Side-chain changes in an antibody Fv directed at a glutathione-dependent formaldehyde-activating enzyme

The target is a glutathione-dependent formaldehyde-activating enzyme from Gammaproteobacteria, or possibly one domain of it. The site combines strands, loops and a short helix. All structures and binding effects described here are computational predictions, with no experimental measurement behind them.

Target sequence: MNESISGQCHCGSIQWTATLPHKRALNCHCNMCRSLSGADYSSWIVIPSEQFSIMFGHEYVTEYQATESFSKSFCKKCGSTVNCINDDKFPNHIYITKGNVSTHFNIPAEIQVFTKFKADWVEVDKNIPIFN

Starting Fv: VH: QVQLQQPGAELVKPGASVKLSCKASGYTYDYAFMHWVKQRPGRGLEWIGRIIPHSGDTAYNEKFKSKATLQVDKPSSTAYMQLSSLTSEDSAVYYCARTDIINGGVIAYWGQGTTLTVSS VL: QAVVTQESALTTSPGETVTLTCRSSTGAITKKDNANWVQEKPDHLFTGLIGGTSDRTPGVPARFSGSLIGDKAALTITGGQTEDEAIYFCALLTADYMVFGGGTKLTVL

A model of the two together, with the target as the first chain:
């Protein structure tokens, strides 16, 4: 039996579901992730695309192509990130922001990446493996 | 489990307004849509509108935009629908119904309905 | 403004398979329409059977299945039971809109 998680944008107009297991859970400190989110780092759950489904609000999904291989989809009504795609790293996968998950889950970060670009005020968890 | 409780009946006069309630109990997600549905004999089901309890955001069937107003009181977990300028055409059973955010967004939870009678 | 059309009535027998259909006036029904099937039994007892075209509500018997067949959404009852006698509504949903079909009265003889 596969468990499912669900989440939504801040206004709730876009609602999605994803089935587990995930492929990877990671914290990314790269400059692009910091810029796209406006946060100190991005915390992602990577899910095969066939396991992710938007249930409502397709009409509010807007895509920003940040690079040739990386795109961000967000709610045009409230601005919340819905998902990202990174075809260079994980083709046929969806990146989900952990902060938008509304169901109960416990998927801690398994790796952290690009920590050499981390914000100066951030202290990283030394128990989480670093891959750059 | 989610349960939706509605009063069984309301009797009102033409021209008045009424506020119908729908109290949610059990575990609920704040983002699940709360829908309101009208049923008249022989006329099937009509969607009135929905509210998202988290944000208070509403969407209405155009037919009902000037008739219905949806509200939520989050501390009491109670949704409300106000119907204005009542006529005999508003006599119906009114349901609240809530989506499940995991199982494909199915409209899984239904209140028992409030029978509204608009009579002189 | 979509009009959703269903068969007005169907008759089946215990053990038989019956398929109810749902059609939209605006075009083919797709997964983005989030087709729902709702059962109404006597005394205004509503049960949400299927959402997202094919996702069964937990506790709903496995004999109920939802699918897309051509341009239509479909509810198939495999091996129907006498207690399946009810009215079945199709609904199409987006974030901001829902529309019900007229309902199909299923008689099980």
């Amino acid at each position: 039996m596969n468990e499912s998680i669900s989440g939504q944008c801040h206004c709730g107009s876009i609602q999605w579901t994803a089935t587990l297991p995930h492929k990877r859970a990671l914290n990314c400190h790269c400059n692009m992730c910091r810029s796209l989110s406006g946060a100190d780092y991005s915390s992602w759950i990577v899910i095969p695309s066939e396991q992710f489904s938007i249930m409502f609000g397709h009409e509010y999904v807007t895509e920003y192509q940040a690079t040739e291989s990386f795109s961000k989809s967000f709610c045009k009504k409230c601005g919340s990130t819905v998902n990202c795609i990174n075809d260079d790293k994980f083709p046929n996968h969806i990146y989900i922001t952990k902060g938008n998950v509304s169901t109960h889950f416990n998927i801690p970060a398994e790796i952290q990446v690009f920590t050499k670009f981390k914000a100066d005020w951030v202290e990283v968890d030394k128990n989480i493996p670093i891959f750059n | 489990q989610v349960q939706l409780q509605q009063p069984g009946a309301e009797l009102v006069k033409p021209g008045a307004s009424v506020k119908l309630s729908c109290k949610a109990s059990g575990y609920t997600y704040d983002y699940a849509f709360m829908h309101w549905v009208k049923q008249r004999p022989g006329r099937g089901l009509e969607w009135i509108g929905r509210i998202i309890p988290h944000s208070g955001d509403t969407a209405y069937n155009e037919k009902f935009k000037s008739k219905a107003t949806l509200q939520v009181d989050k501390p009491s977990s109670t949704a409300y629908m106000q119907l204005s300028s009542l006529t005999s055409e508003d006599s119906a059973v009114y349901y609240c119904a809530r989506t499940d955010i995991i199982n494909g967004g199915v409209i899984a939870y239904w209140g028992q309905g409030t029978t509204l009678t608009v009579s002189s | 403004q979509a009009v959703v059309t269903q068969e007005s009535a169907l008759t089946t027998s215990p053990g038989e398979t019956v398929t109810l259909t749902c059609r939209s006036s605006t075009g083919a029904i797709t997964k983005k329409d989030n087709a729902n099937w709702v059962q109404e039994k006597p005394d205004h007892l509503f049960t949400g059977l299927i959402g997202g075209t094919s996702d069964r509500t937990p506790g709903v018997p496995a004999r109920f299945s939802g699918s897309l067949i051509g341009d239509k959404a479909a509810l198939t009852i495999t091996g129907g039971q006498t207690e399946d006698e009810a009215i079945y509504f199709c609904a199409l949903l987006t974030a901001d809109y829902m529309v019900f079909g007229g309902g199909t009265k299923l008689t099980v003889l």

The prefixes H: and L: mark the binder's heavy and light chains, each numbered sequentially, and target residues carry no prefix. The site includes the stretch from Gln8 to Gln15, strand residues Met55 and Phe56, the helix from His58 to Tyr60, and loop residue Lys77. Each design is built on, and compared with, the best one so far, called the parent sequence.

Together, H:p.Tyr31Phe, H:p.Phe33Ile, H:p.Gly105Arg and L:p.Asp96Val are expected to weaken binding greatly. In the parent, H:Tyr31 lies against Gln8 and Gly12, H:Phe33 against Gln15 and Phe56, and L:Asp96 against Tyr60. The variant cannot be placed reliably, so no single change can be blamed, and all are discarded.

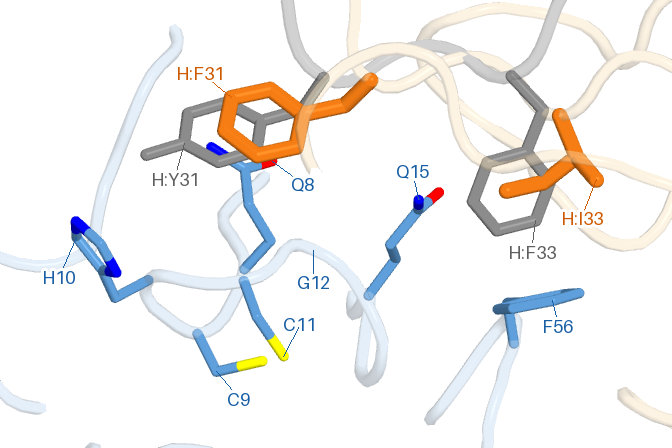
H:p.Tyr31Phe and H:p.Phe33Ile near Gln8, Gly12, Gln15 and Phe56, with old side chains gray, new ones orange and target residues blue. The close-ups each come from a single predicted structure, whose polar contacts are dashed; the text goes by what most predictions agree on, which may be fewer bonds.

With the parent sequence as the baseline, combining H:p.Tyr31Trp, H:p.Ser55Ala, L:p.Asp96Ser and L:p.Tyr97Asn raises predicted affinity. The larger ring of H:Trp31 reaches His10 as well as Gln8 and Gly12. L:Asp96 sat close to the like-charged Glu59, whereas neutral L:Ser96 hydrogen-bonds to it, plausibly turning repulsion into attraction. H:Ala55 gives up a hydrogen bond to the Cys11 backbone, but nearby H:Asp57 gains one to Ser13. Position L:97 makes no steady contact in either form. All four changes are carried forward.

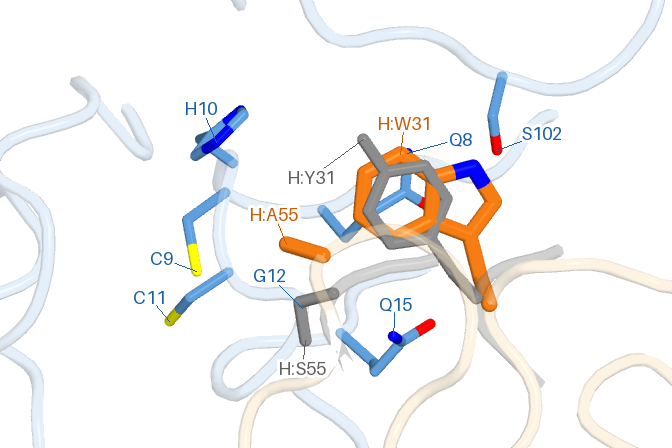
H:p.Tyr31Trp and H:p.Ser55Ala near Gln8, His10, Cys11 and Gly12.

The variant with H:p.Trp31Arg, H:p.Ile107Arg, L:p.Thr94Ser and L:p.Ser96Asp is predicted to bind far less avidly than the parent sequence. Its position on the target is uncertain. Losing the ring over His10 and returning an acid beside Glu59 may both contribute, and the parent stays.

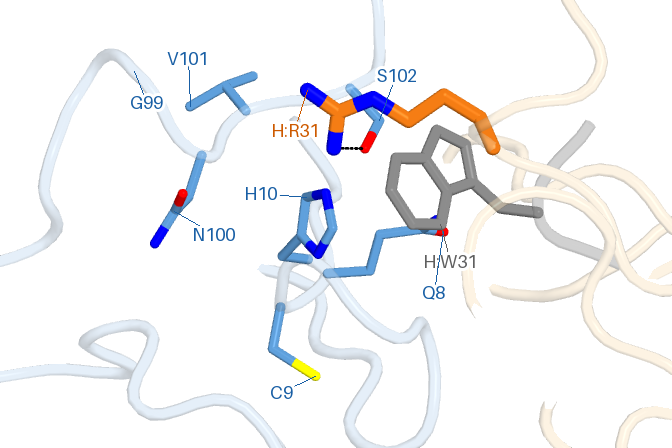
H:p.Trp31Arg near Gln8, His10 and Ser102.

The next design, H:p.Ile52Gly with L:p.Leu93Tyr, is predicted to bind much more weakly and is set aside. H:Ile52 normally covers Gly12, and L:Leu93 rests on Phe56. No dependable complex emerges, though glycine could leave a cavity and tyrosine could crowd Phe56.

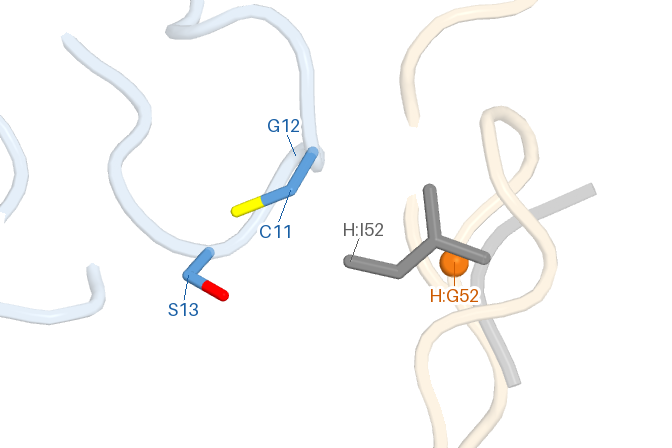
H:p.Ile52Gly beside Cys11, Gly12 and Ser13.

The variant carrying H:p.Tyr29Phe, H:p.Ile52Met, H:p.Asp57Glu and H:p.Ile101Lys is modelled as binding far less tightly. H:Met52 still covers Gly12. The longer H:Glu57 keeps the salt bridge with Lys77 but loses the hydrogen bond to Ser13, and H:Phe29 lacks the tyrosine's bond to Ser102. H:Lys101 abandons the isoleucine's contacts with Gln15 and Phe56, perhaps because a charge suits that largely nonpolar patch poorly. None is kept.

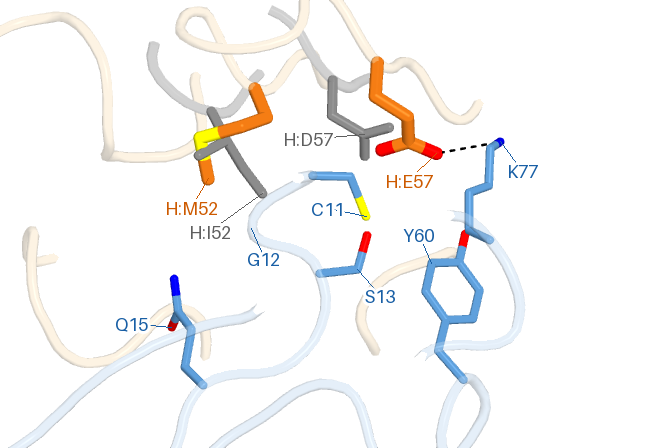
H:p.Asp57Glu and H:p.Ile52Met near Gly12, Ser13 and Lys77.

Once H:p.Tyr29Met and H:p.Gly104Met are made, the binder is expected to grip about as tightly as the parent sequence. H:Met104 reaches Gln15 and Phe56, while H:Phe33 loses touch with Gln15 and the bond from H:29 to Ser102 disappears. Gains and losses may cancel, and the parent is retained.

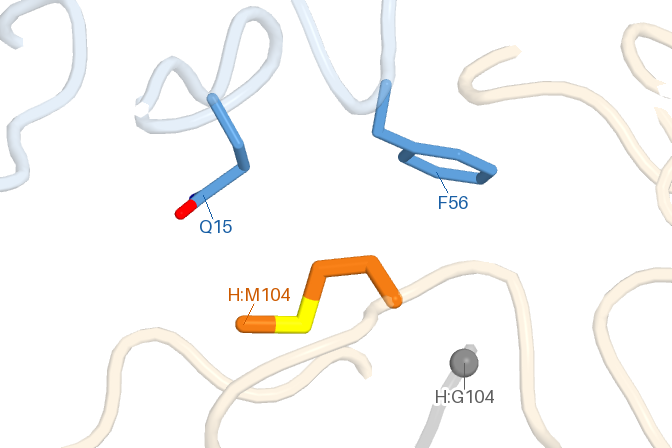
H:p.Gly104Met near Gln15 and Phe56, with the old binder laid onto the new pose.

Jointly, H:p.Tyr29Phe, H:p.Phe33Leu, H:p.Thr58Pro and L:p.Ser96Gly are expected to weaken binding sharply, and are dropped. The model settles on no clear arrangement. In the parent, H:Thr58 makes a backbone hydrogen bond to Lys77, which proline could disturb. Leucine also removes the ring against Phe56, and glycine the hydroxyl facing Glu59.

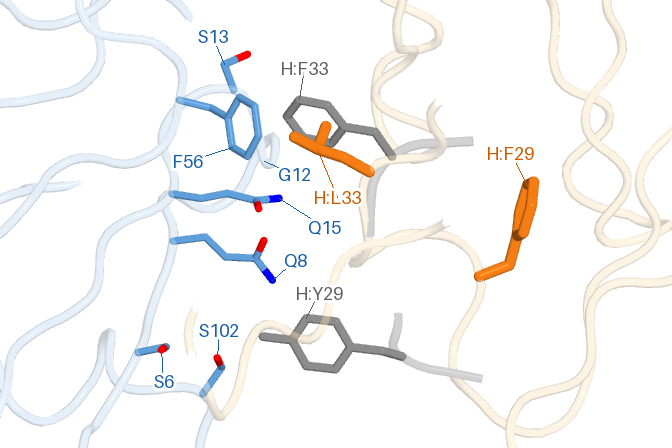
H:p.Phe33Leu and H:p.Tyr29Phe near Gln15, Phe56 and Ser102.

Against the same baseline, H:p.Ile101Arg with L:p.Thr94Ile greatly lowers predicted affinity, and neither is adopted. Without a trustworthy pose, the cause can only be inferred: a positive charge again replaces the nonpolar group beside Phe56, and isoleucine cannot reproduce the hydrogen bond from L:Thr94 to Glu59.

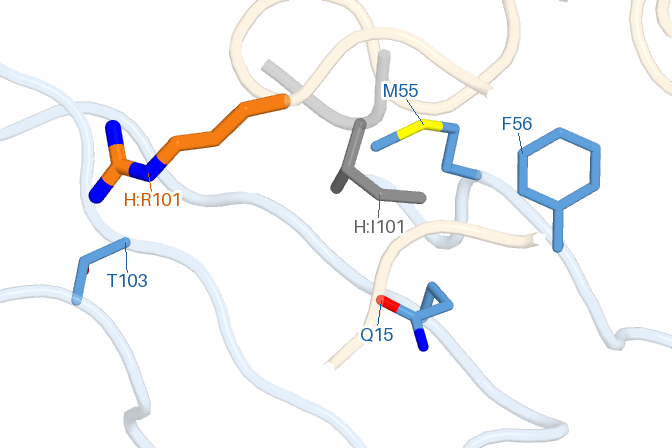
H:p.Ile101Arg near Gln15, Met55 and Phe56, with the variant laid onto the earlier design's pose.

The variant with H:p.Trp31Tyr and L:p.Ser96Asp is predicted to bind less avidly than the parent sequence. Both changes restore starting residues. H:Tyr31 falls short of His10, L:Asp96 again faces the charge of Glu59, and H:Asp57 loses its bond to Ser13. This suggests that the tryptophan, the serine or both contribute to the earlier gain, and both remain in the parent.

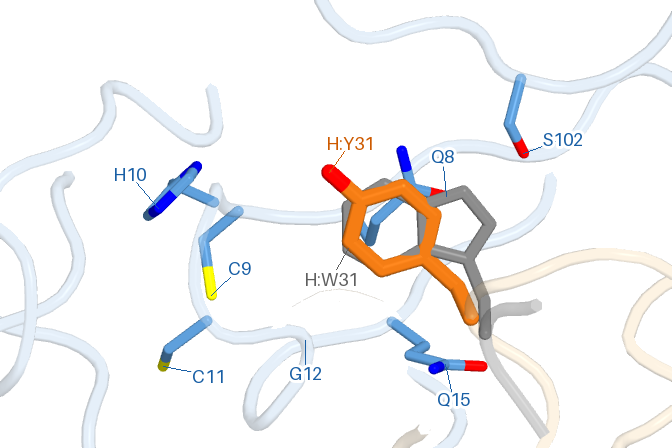
H:p.Trp31Tyr near Gln8, His10, Gly12 and Gln15.

A design combining H:p.Tyr29Ser, H:p.Trp31Arg, H:p.Phe33Arg and L:p.Thr94Ser is computed to bind far more weakly and is rejected. It strips three aromatic rings from the first heavy-chain binding loop and finds no convincing fit. Flexible, charged arginines are probably poor substitutes for the flat surfaces lying over Gly12 and Phe56.

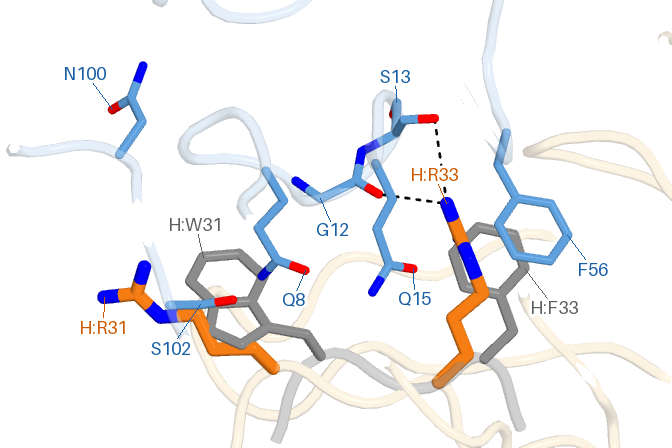
H:p.Trp31Arg and H:p.Phe33Arg near Gln8, Gly12, Gln15 and Phe56.

The variant carrying H:p.Asp100Met and H:p.Ile101Val is modelled as binding more tightly. The smaller H:Val101 stays on Phe56 and exchanges Gln15 for Met55. H:Val106 now meets Phe56, H:Ala55 settles against His10, and L:Asn34 regains a hydrogen bond to the Met55 backbone. The third heavy-chain loop may therefore sit more snugly. Position H:100 has no steady contact before or after, so any role is probably indirect. Both changes enter the parent sequence.

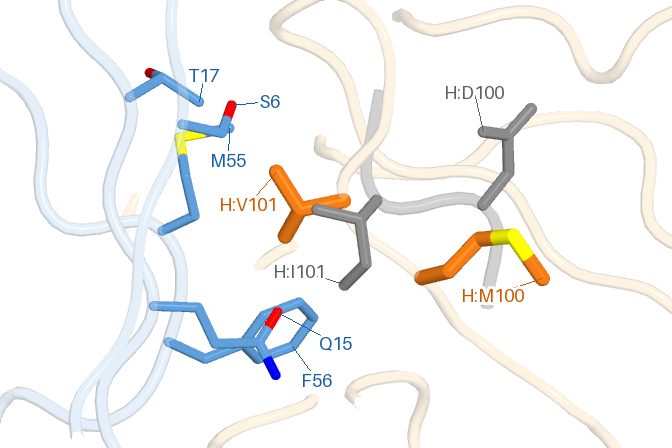
H:p.Ile101Val and H:p.Asp100Met near Gln15, Met55 and Phe56.

With H:p.Trp31Tyr, H:p.Ala55Ser, L:p.Leu93Val and L:p.Thr94Ser in place, the binder is expected to grip more loosely. The new light-chain residues preserve their contacts with Phe56 and Glu59. Both heavy-chain positions lose His10, however, and H:Arg50 loses a hydrogen bond to Ser13. H:Ser55 recovers the bond to the Cys11 backbone, apparently without compensating, and the parent stands.

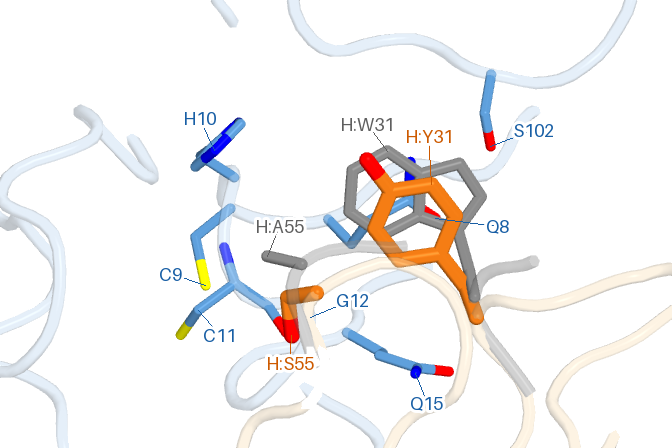
H:p.Trp31Tyr and H:p.Ala55Ser near Gln8, His10, Cys11 and Gly12.

Together, H:p.Thr99Phe, H:p.Gly105Tyr, L:p.Asp33Tyr and L:p.Ser54Lys are expected to improve binding. H:Phe99 only grazes Phe56, and the other new side chains make no steady contact with the target. H:Val106 gains a contact with Met55, which might reflect a reshaped loop, but the contacts do not explain the result well. All four are carried forward.

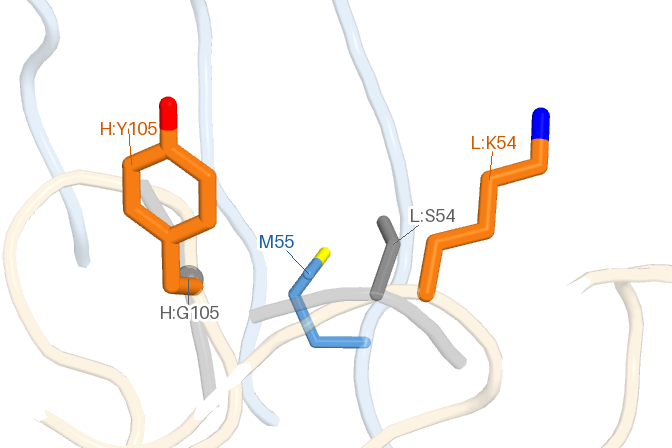
H:p.Gly105Tyr and L:p.Ser54Lys, shown with Met55.

Relative to this parent, H:p.Phe33Val, H:p.Ile52Ala, H:p.Ala55Tyr and L:p.Lys32His together lower predicted affinity greatly. The variant has no reliable placement. It shrinks the side chains covering Phe56 and Gly12, adds bulk beside His10 and replaces the lysine resting on His58, any of which could matter. None is retained.

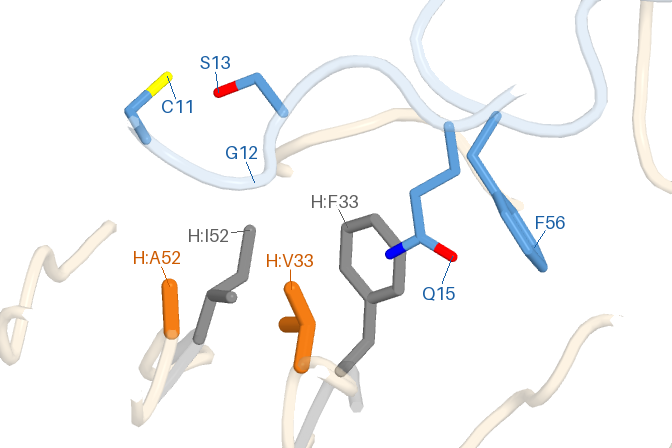
H:p.Phe33Val and H:p.Ile52Ala near Gly12, Gln15 and Phe56.

The best design overall is thus the one completed by H:p.Thr99Phe, H:p.Gly105Tyr, L:p.Asp33Tyr and L:p.Ser54Lys. It also inherits H:Trp31, H:Ala55, H:Met100, H:Val101, L:Ser96 and L:Asn97. Its interface is modelled with confidence, and it is predicted to bind far better than the starting Fv.

Final Fv: VH: QVQLQQPGAELVKPGASVKLSCKASGYTYDWAFMHWVKQRPGRGLEWIGRIIPHAGDTAYNEKFKSKATLQVDKPSSTAYMQLSSLTSEDSAVYYCARFMVINGYVIAYWGQGTTLTVSS VL: QAVVTQESALTTSPGETVTLTCRSSTGAITKKYNANWVQEKPDHLFTGLIGGTKDRTPGVPARFSGSLIGDKAALTITGGQTEDEAIYFCALLTASNMVFGGGTKLTVL

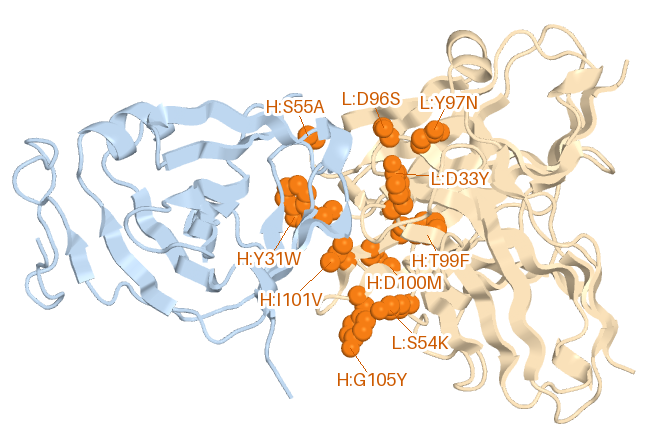
The final complex, with the target pale blue, the binder pale orange and side chains that differ from the start as orange spheres.

The predictions favor nonpolar cover for Met55 and Phe56, supplied by H:Phe33, H:Val101, H:Val106 and L:Leu93. Along the stretch from Gln8 to Gly12 they favor a large ring at H:31, isoleucine at H:52 and a small side chain at H:55. Polar partners complete the interface: H:Asp57 engages both Ser13 and Lys77, while the neutral hydroxyls of L:Thr94 and L:Ser96 serve Glu59. Designs are predicted to fare worse when they put an acid beside Glu59, place a positive charge at H:31 or H:101, remove the ring at H:33 or shrink H:52. Because every design combines several changes, these preferences remain inferences from groups of substitutions.